Shaping a minibinder against a Spirochaetota phosphonate transporter

A tyrosine in a loop, just after a pair of asparagines, is the landmark of this site on a Spirochaetota phosphonate transporter, or possibly one domain of it. The binder is an 84-residue helical protein that meets the target with its second and third helices. All structures and binding effects here are model predictions, and experiments might show something different.

Target sequence: MNFSDLDLFEKLIIASDDDLDAVNFGIIGINNQNNVVIYNKAEEEYSSYHRNSVVGKNLFLDIAPCMNNYMVALKFEERDSFDETIPYVLSFKVKPAPVQLRLIKKDGNGFVLIKKG

Starting design: HLSKEEREELKKEIKKAIEERFDFIREKVEAKGNEKYLKMVDSQKAQLMAVIEWFFDDGFDSYSDWFFDQIEKTFKVLDKYVNQ

Predicted complex (target, then binder):
């Protein structure tokens, strides 16, 4: 599966853990309460967090407060359905770097997908 | 065109203008009393400051239209929620 696939949501919800760990972009899956349920290998390597320390926690309040804003977190709070890709800048250790964020919500399932630039 | 010194001065001027505008927005959101939205203002400011740092480090020669579009989009979103 590829970051830009039009049917990416449908592929994500049926994917095995091995399928999710095989892609080269970060995958964060959240439930309707914004608690993390999926955290793939690419995202573990990028963030240096192990999925066991992240799953079950609130993405925007506990794990990624840098996305707890009007462009990301508020969208998940106020809208029930969307699939939008936005440019974003994530702060790495010493240098900000551009990424593409693909934000998906459908049927109570949410995804934050991170493609490094 | 611009020297290293001129780029640093432009960066300072842009940051100052953005900080002043965020100070105004923060004051309005704080007056509404919702701590959630106040935290979101602070996170949104941090995001735009990261965009500024990236632009002046790496994007200056090629990404000026994108950079100013990001500034415009950020405040358009914020103004919508401040003025609702």
């Amino acid at each position: 599966m590829n970051f830009s696939d039009l049917d990416l949501f449908e592929k994500l919800i049926i994917a095995s853990d091995d399928d999710l760990d095989a892609v080269n972009f970060g995958i964060i899956g959240i439930n309707n309460q914004n608690n993390v349920v999926i955290y793939n290998k690419a995202e573990e390597e990028y963030s240096s967090y192990h999925r066991n320390s992240v799953v079950g926690k609130n993405l925007f309040l506990d794990i990624a407060p840098c996305m707890n804003n009007y462009m990301v977190a508020l969208k998940f709070e106020e809208r029930d359905s969307f699939d939008e890709t936005i440019p974003y800048v994530l702060s790495f250790k010493v240098k900000p770097a551009p990424v593409q964020l693909r934000l998906i919500k459908k049927d109570g399932n949410g995804f934050v997908l991170i493609k490094k630039g | 065109h611009l020297s290293k010194e001129e780029r640093e001065e432009l960066k300072k001027e842009i940051k100052k203008a953005i900080e002043e505008r965020f100070d105004f927005i923060r004051e309005k959101v704080e007056a509404k009393g919702n701590e959630k939205y106040l935290k979101m203002v602070d996170s949104q400011k941090a995001q735009l400051m990261a965009v500024i740092e990236w632009f002046f480090d790496d994007g200056f020669d090629s990404y000026s239209d994108w950079f100013f579009d990001q500034i415009e989009k950020t405040f358009k979103v914020l103004d919508k929620y401040v003025n609702q």

Each candidate is built on and compared with the reference, the best design up to that point. Replacements always refer to the binder.

1. V41M/A50G/L78R is expected to reduce affinity. In the reference, binder V41 and L78 lie against target Y70, and A50 against target P96. The candidate cannot be placed with confidence, so contacts offer no explanation, and the starting design stays.

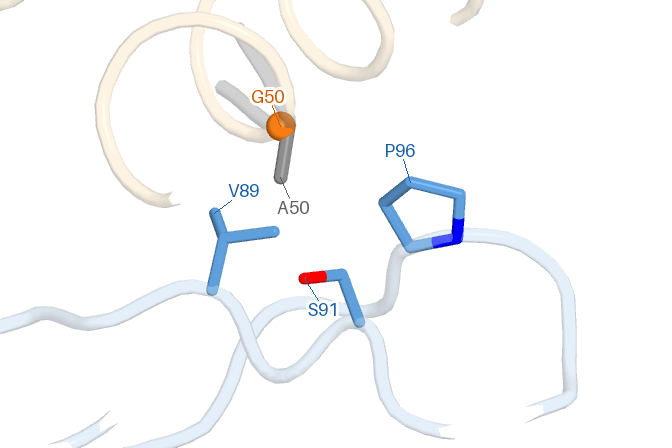
A50G beside target V89, S91 and P96, with the old side chain gray, the new one orange and target residues blue. The close-ups each come from a single predicted structure, whose polar contacts are dashed; only those that persist from model to model count as bonds in the text.

2. With Q44D, computed binding goes up. Like glutamine, the helix 2 aspartate hydrogen-bonds to the backbone of target Y70 and M71, but it now rests against N69 and Y70 instead of N69 and M71. A short carboxylate may suit backbone NH groups while sacrificing less flexibility. This becomes the reference.

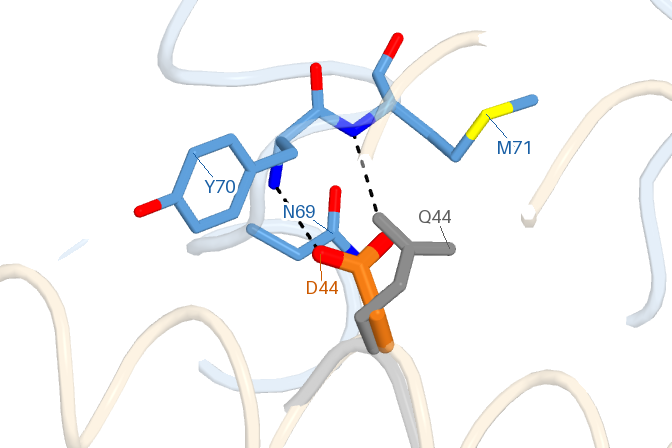
Q44D with target N69, Y70 and M71.

3. S43G/A46M is expected to enhance affinity. Binder position 43 gives up hydrogen bonds to target N69 and the P65 backbone, while M46 reaches target P65 and C66, where alanine had no steady contact. Binder Q47 gains a hydrogen bond to target Y88. Glycine may make room while methionine covers a nonpolar patch, though their effects are not separated. Both carry forward.

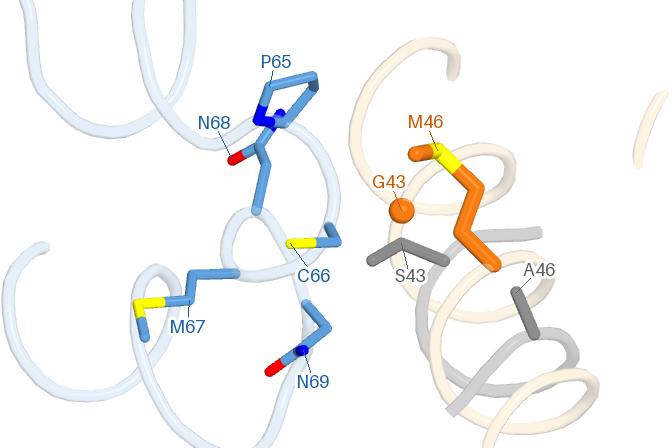
S43G/A46M along target P65 to N69.

4. Computed binding goes down with G43V/Q70K. Valine presses on target C66, N68 and N69, which glycine only grazed, and binder K70 in helix 3 hydrogen-bonds to the target P87 backbone. The binder shifts, and M46 loses target P65 and C66. The branched valine may act as a wedge, but the lysine could contribute. Neither is kept.

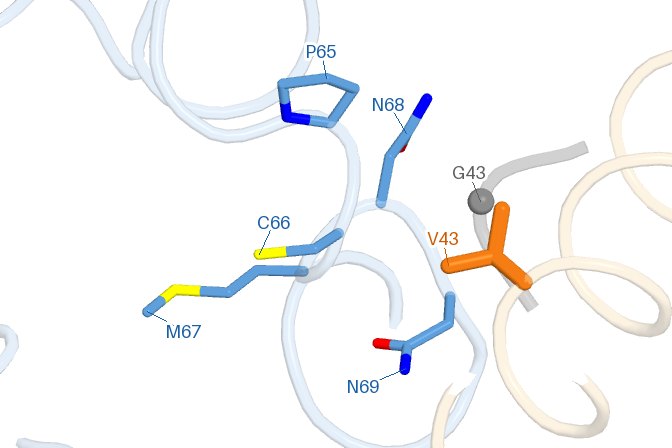
G43V along target P65 to N69.

5. M40F/D44S/Y63S raises computed binding. Binder F40 spreads across target N68, N69, Y70 and L74, where methionine met N69, A73 and L74. Position 44 trades its hydrogen bond to the target Y70 backbone for a backbone-to-backbone one with N68, and binder K39 also forms a backbone hydrogen bond with that residue. Position 63 has no steady target contact either way. A flat ring and a small serine plausibly let helix 2 settle against the loop, and all three enter the reference.

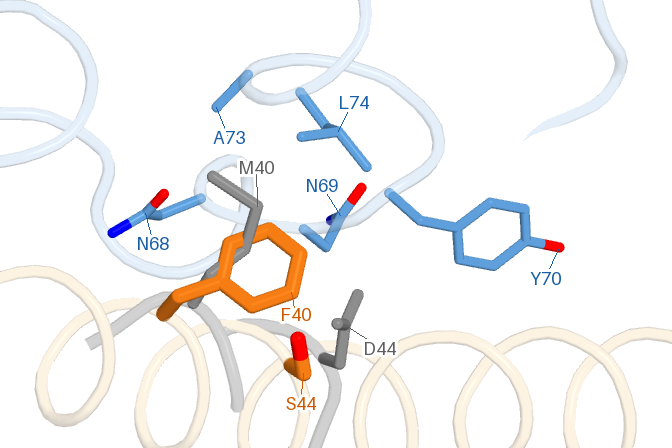
M40F/D44S with target N68, N69, Y70 and L74.

6. F40I/S44D/V51T is expected to lower affinity. Isoleucine retains only target N69 from the ring's footprint, aspartate returns to the target Y70 backbone, and threonine stays on target V89. Binder positions 39 and 44 both lose their hydrogen bonds to target N68, a possible cause. The reference stands.

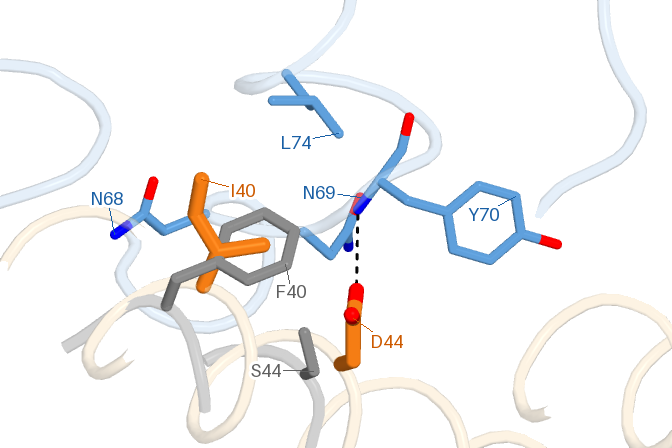
F40I/S44D with target N68, N69, Y70 and L74.

7. For V51F/T74I, computed binding falls. Binder F51 adds target M71 to the existing V89 contact, and I74 in helix 3 leans on target Y70, which threonine hardly reached. Yet binder S44 loses its bond to target N68, and binder W66 leaves target V89. The extra bulk may disturb the seating of the helices, and both are dropped.

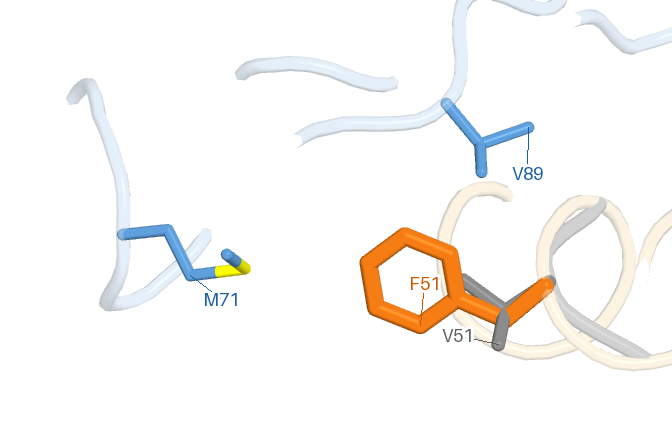
V51F with target M71 and V89.

8. V51T alone leaves computed binding about level. Threonine only brushes target V89, where valine sat firmly, and the salt bridge from binder D58 to target K95 disappears. A polar residue of valine's shape seems tolerable here, but the reference keeps valine.

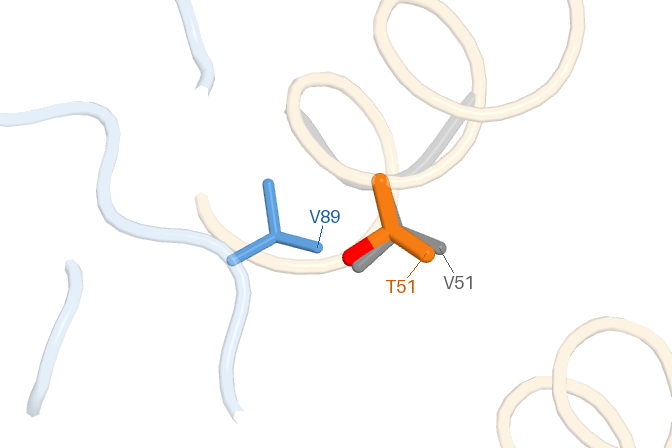
V51T beside target V89.

9. F40I alone is expected to reduce affinity sharply. Isoleucine meets the same target residues as phenylalanine, but binder K39 and S44 lose their hydrogen bonds to target N68, with S44 turning to the Y70 backbone. Shape apparently matters: a branched side chain may not seat the helix as the ring does. F40 stays.

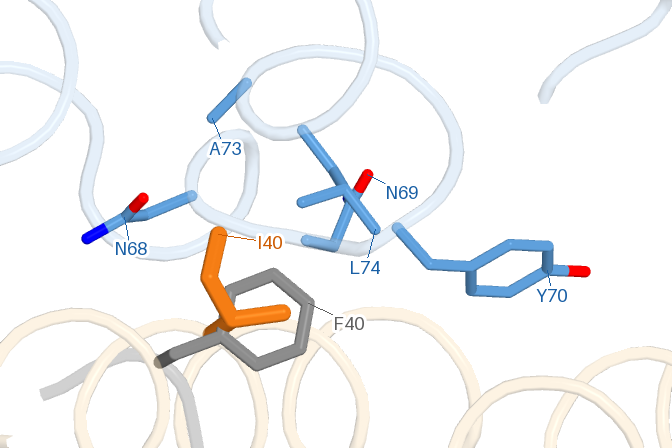
F40I with target N68, N69, Y70 and L74.

10. A50D/V51T makes little difference to computed binding. Aspartate keeps alanine's contact with target P96 and adds a hydrogen bond to target S91, while threonine remains on V89. Binder Q47 loses its bond to target Y88, perhaps offsetting the gain. The pair is not adopted.

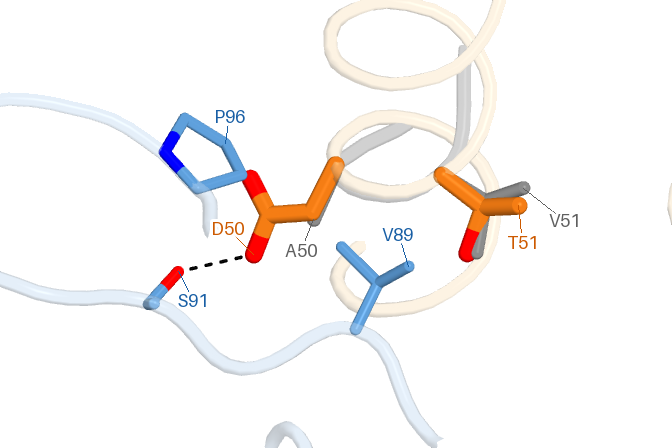
A50D/V51T with target V89, S91 and P96.

11. K4P/F40I/S44D sends computed binding down. Binder position 4, in helix 1, has no steady target contact before or after. I40 lacks the ring's contacts with target Y70 and L74, and D44 bonds to the Y70 backbone in place of N68. Both candidates combining I40 with D44 lose less than F40I alone, hinting that aspartate partly compensates. Nothing carries forward.

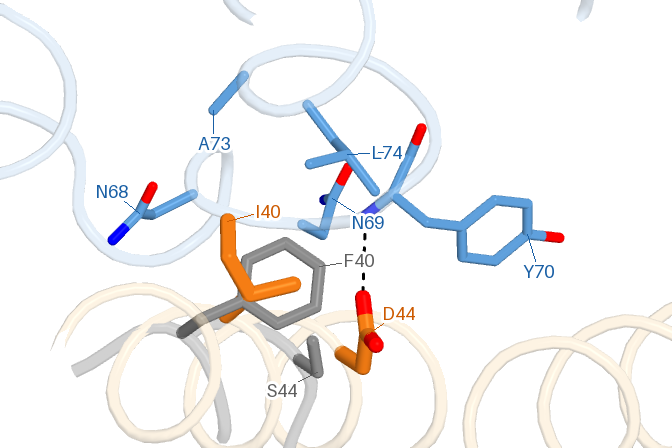
F40I/S44D with target N68, N69, Y70 and L74.

12. With G43A, computed binding goes down steeply. The new methyl meets target N68, which glycine only skimmed. Binder K39 and S44 lose their hydrogen bonds to that residue, and F40 comes off target Y70. In this arrangement the helix seems to pass too close to the loop for even a methyl, so glycine stays.

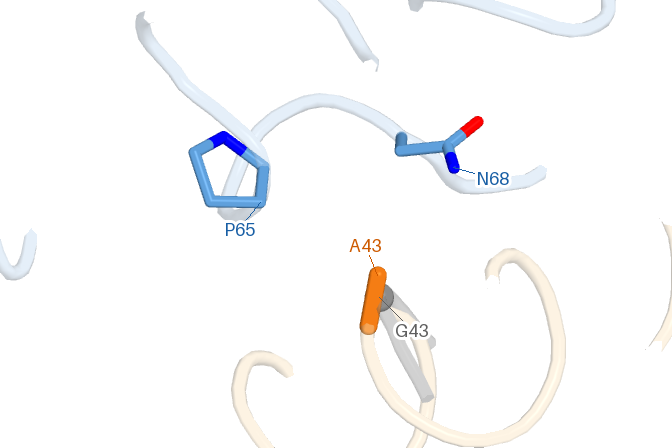
G43A with target P65 and N68.

13. A50D/V77L is expected to reduce affinity greatly. D50 touches target P96, as alanine did, without bonding to S91. Binder L77 in helix 3 keeps target Y70 but exchanges L74 for M71, and the hydrogen bonds to target N68 and Y88 vanish. Since A50D was tolerated in candidate 10, the longer leucine is the likelier cause. Both are discarded.

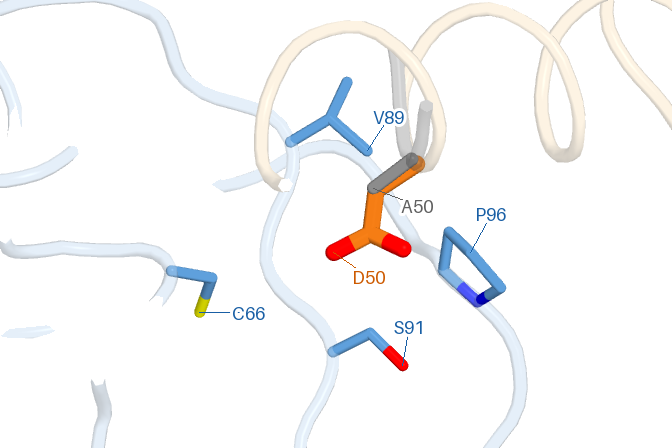
A50D with target V89, S91 and P96.

14. Computed binding holds roughly steady with A50G/Y81H. Glycine loosens the contact with target P96, which binder W54 picks up, and histidine loses tyrosine's faint touch on target L74. Binder Q47's hydrogen bonds and D58's salt bridge also go, at no apparent net cost. The reference is unchanged, and suspicion in candidate 1 shifts toward V41M or L78R.

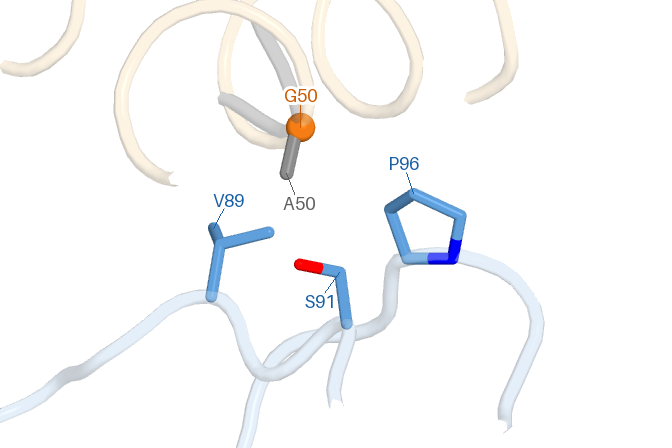
A50G with target V89, S91 and P96.

15. Q47N/D58E is expected to leave affinity much the same. The shorter asparagine still touches target N69 and hydrogen-bonds to Y88, but no longer reaches M71 or the V89 backbone. Glutamate forfeits the salt bridge to target K95, which may be worth little if exposed to water. Neither is retained.

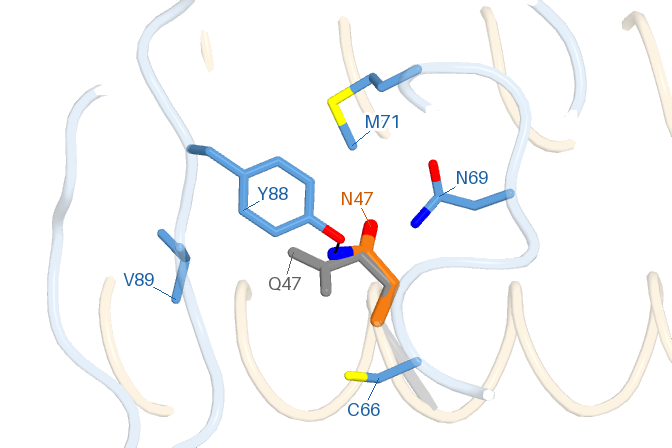
Q47N with target N69, M71, Y88 and V89.

16. F40Y/D57E/D58S brings a large fall in computed binding. Tyrosine keeps target N69 and L74 but leaves N68 and Y70 for A73, and the hydrogen bonds to N68 go. Binder positions 57 and 58 lose touch with target K95, and binder K36 loses its salt bridge to target E77. Because the K95 bridge was dispensable earlier, the added hydroxyl is the main suspect, though it is not tested alone. The reference stays.

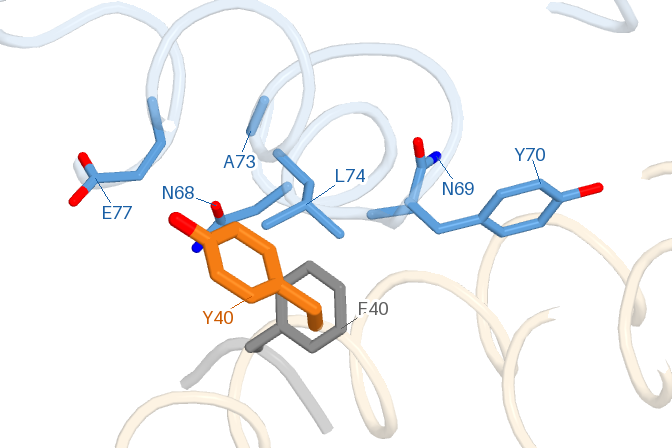
F40Y with target N68, N69, Y70, A73 and L74.

The best design is candidate 5, carrying M40F/S43G/Q44S/A46M/Y63S. Its modelled interface is confident, and its computed binding is far above that of the start.

Final design: HLSKEEREELKKEIKKAIEERFDFIREKVEAKGNEKYLKFVDGSKMQLMAVIEWFFDDGFDSSSDWFFDQIEKTFKVLDKYVNQ

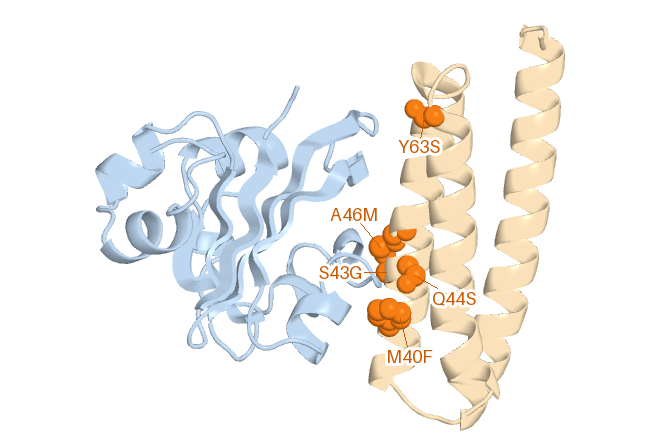
The final complex, with the target pale blue, the binder pale orange and side chains that differ from the start as orange spheres.

The predictions favor a binder whose second helix lies close against the target loop from N68 to M71. The clearest preferences are phenylalanine at binder position 40 and glycine at 43. These come with a small serine at 44, methionine at 46 over target P65 and C66, and a compact valine at 77 against target Y70 and L74, although none of these is tested alone. Binder W54 and W66 supply aromatic cover for target P87, V89 and P98, while positions 47, 50, 51 and 58 tolerate modest changes. The predictions argue against isoleucine at 40, even a methyl at 43 and, less certainly, tyrosine at 40 or added bulk at 51, 74 and 77. Every large predicted loss coincides with losing the backbone hydrogen bonds to target N68, so preserving that close approach appears to matter more than adding contacts.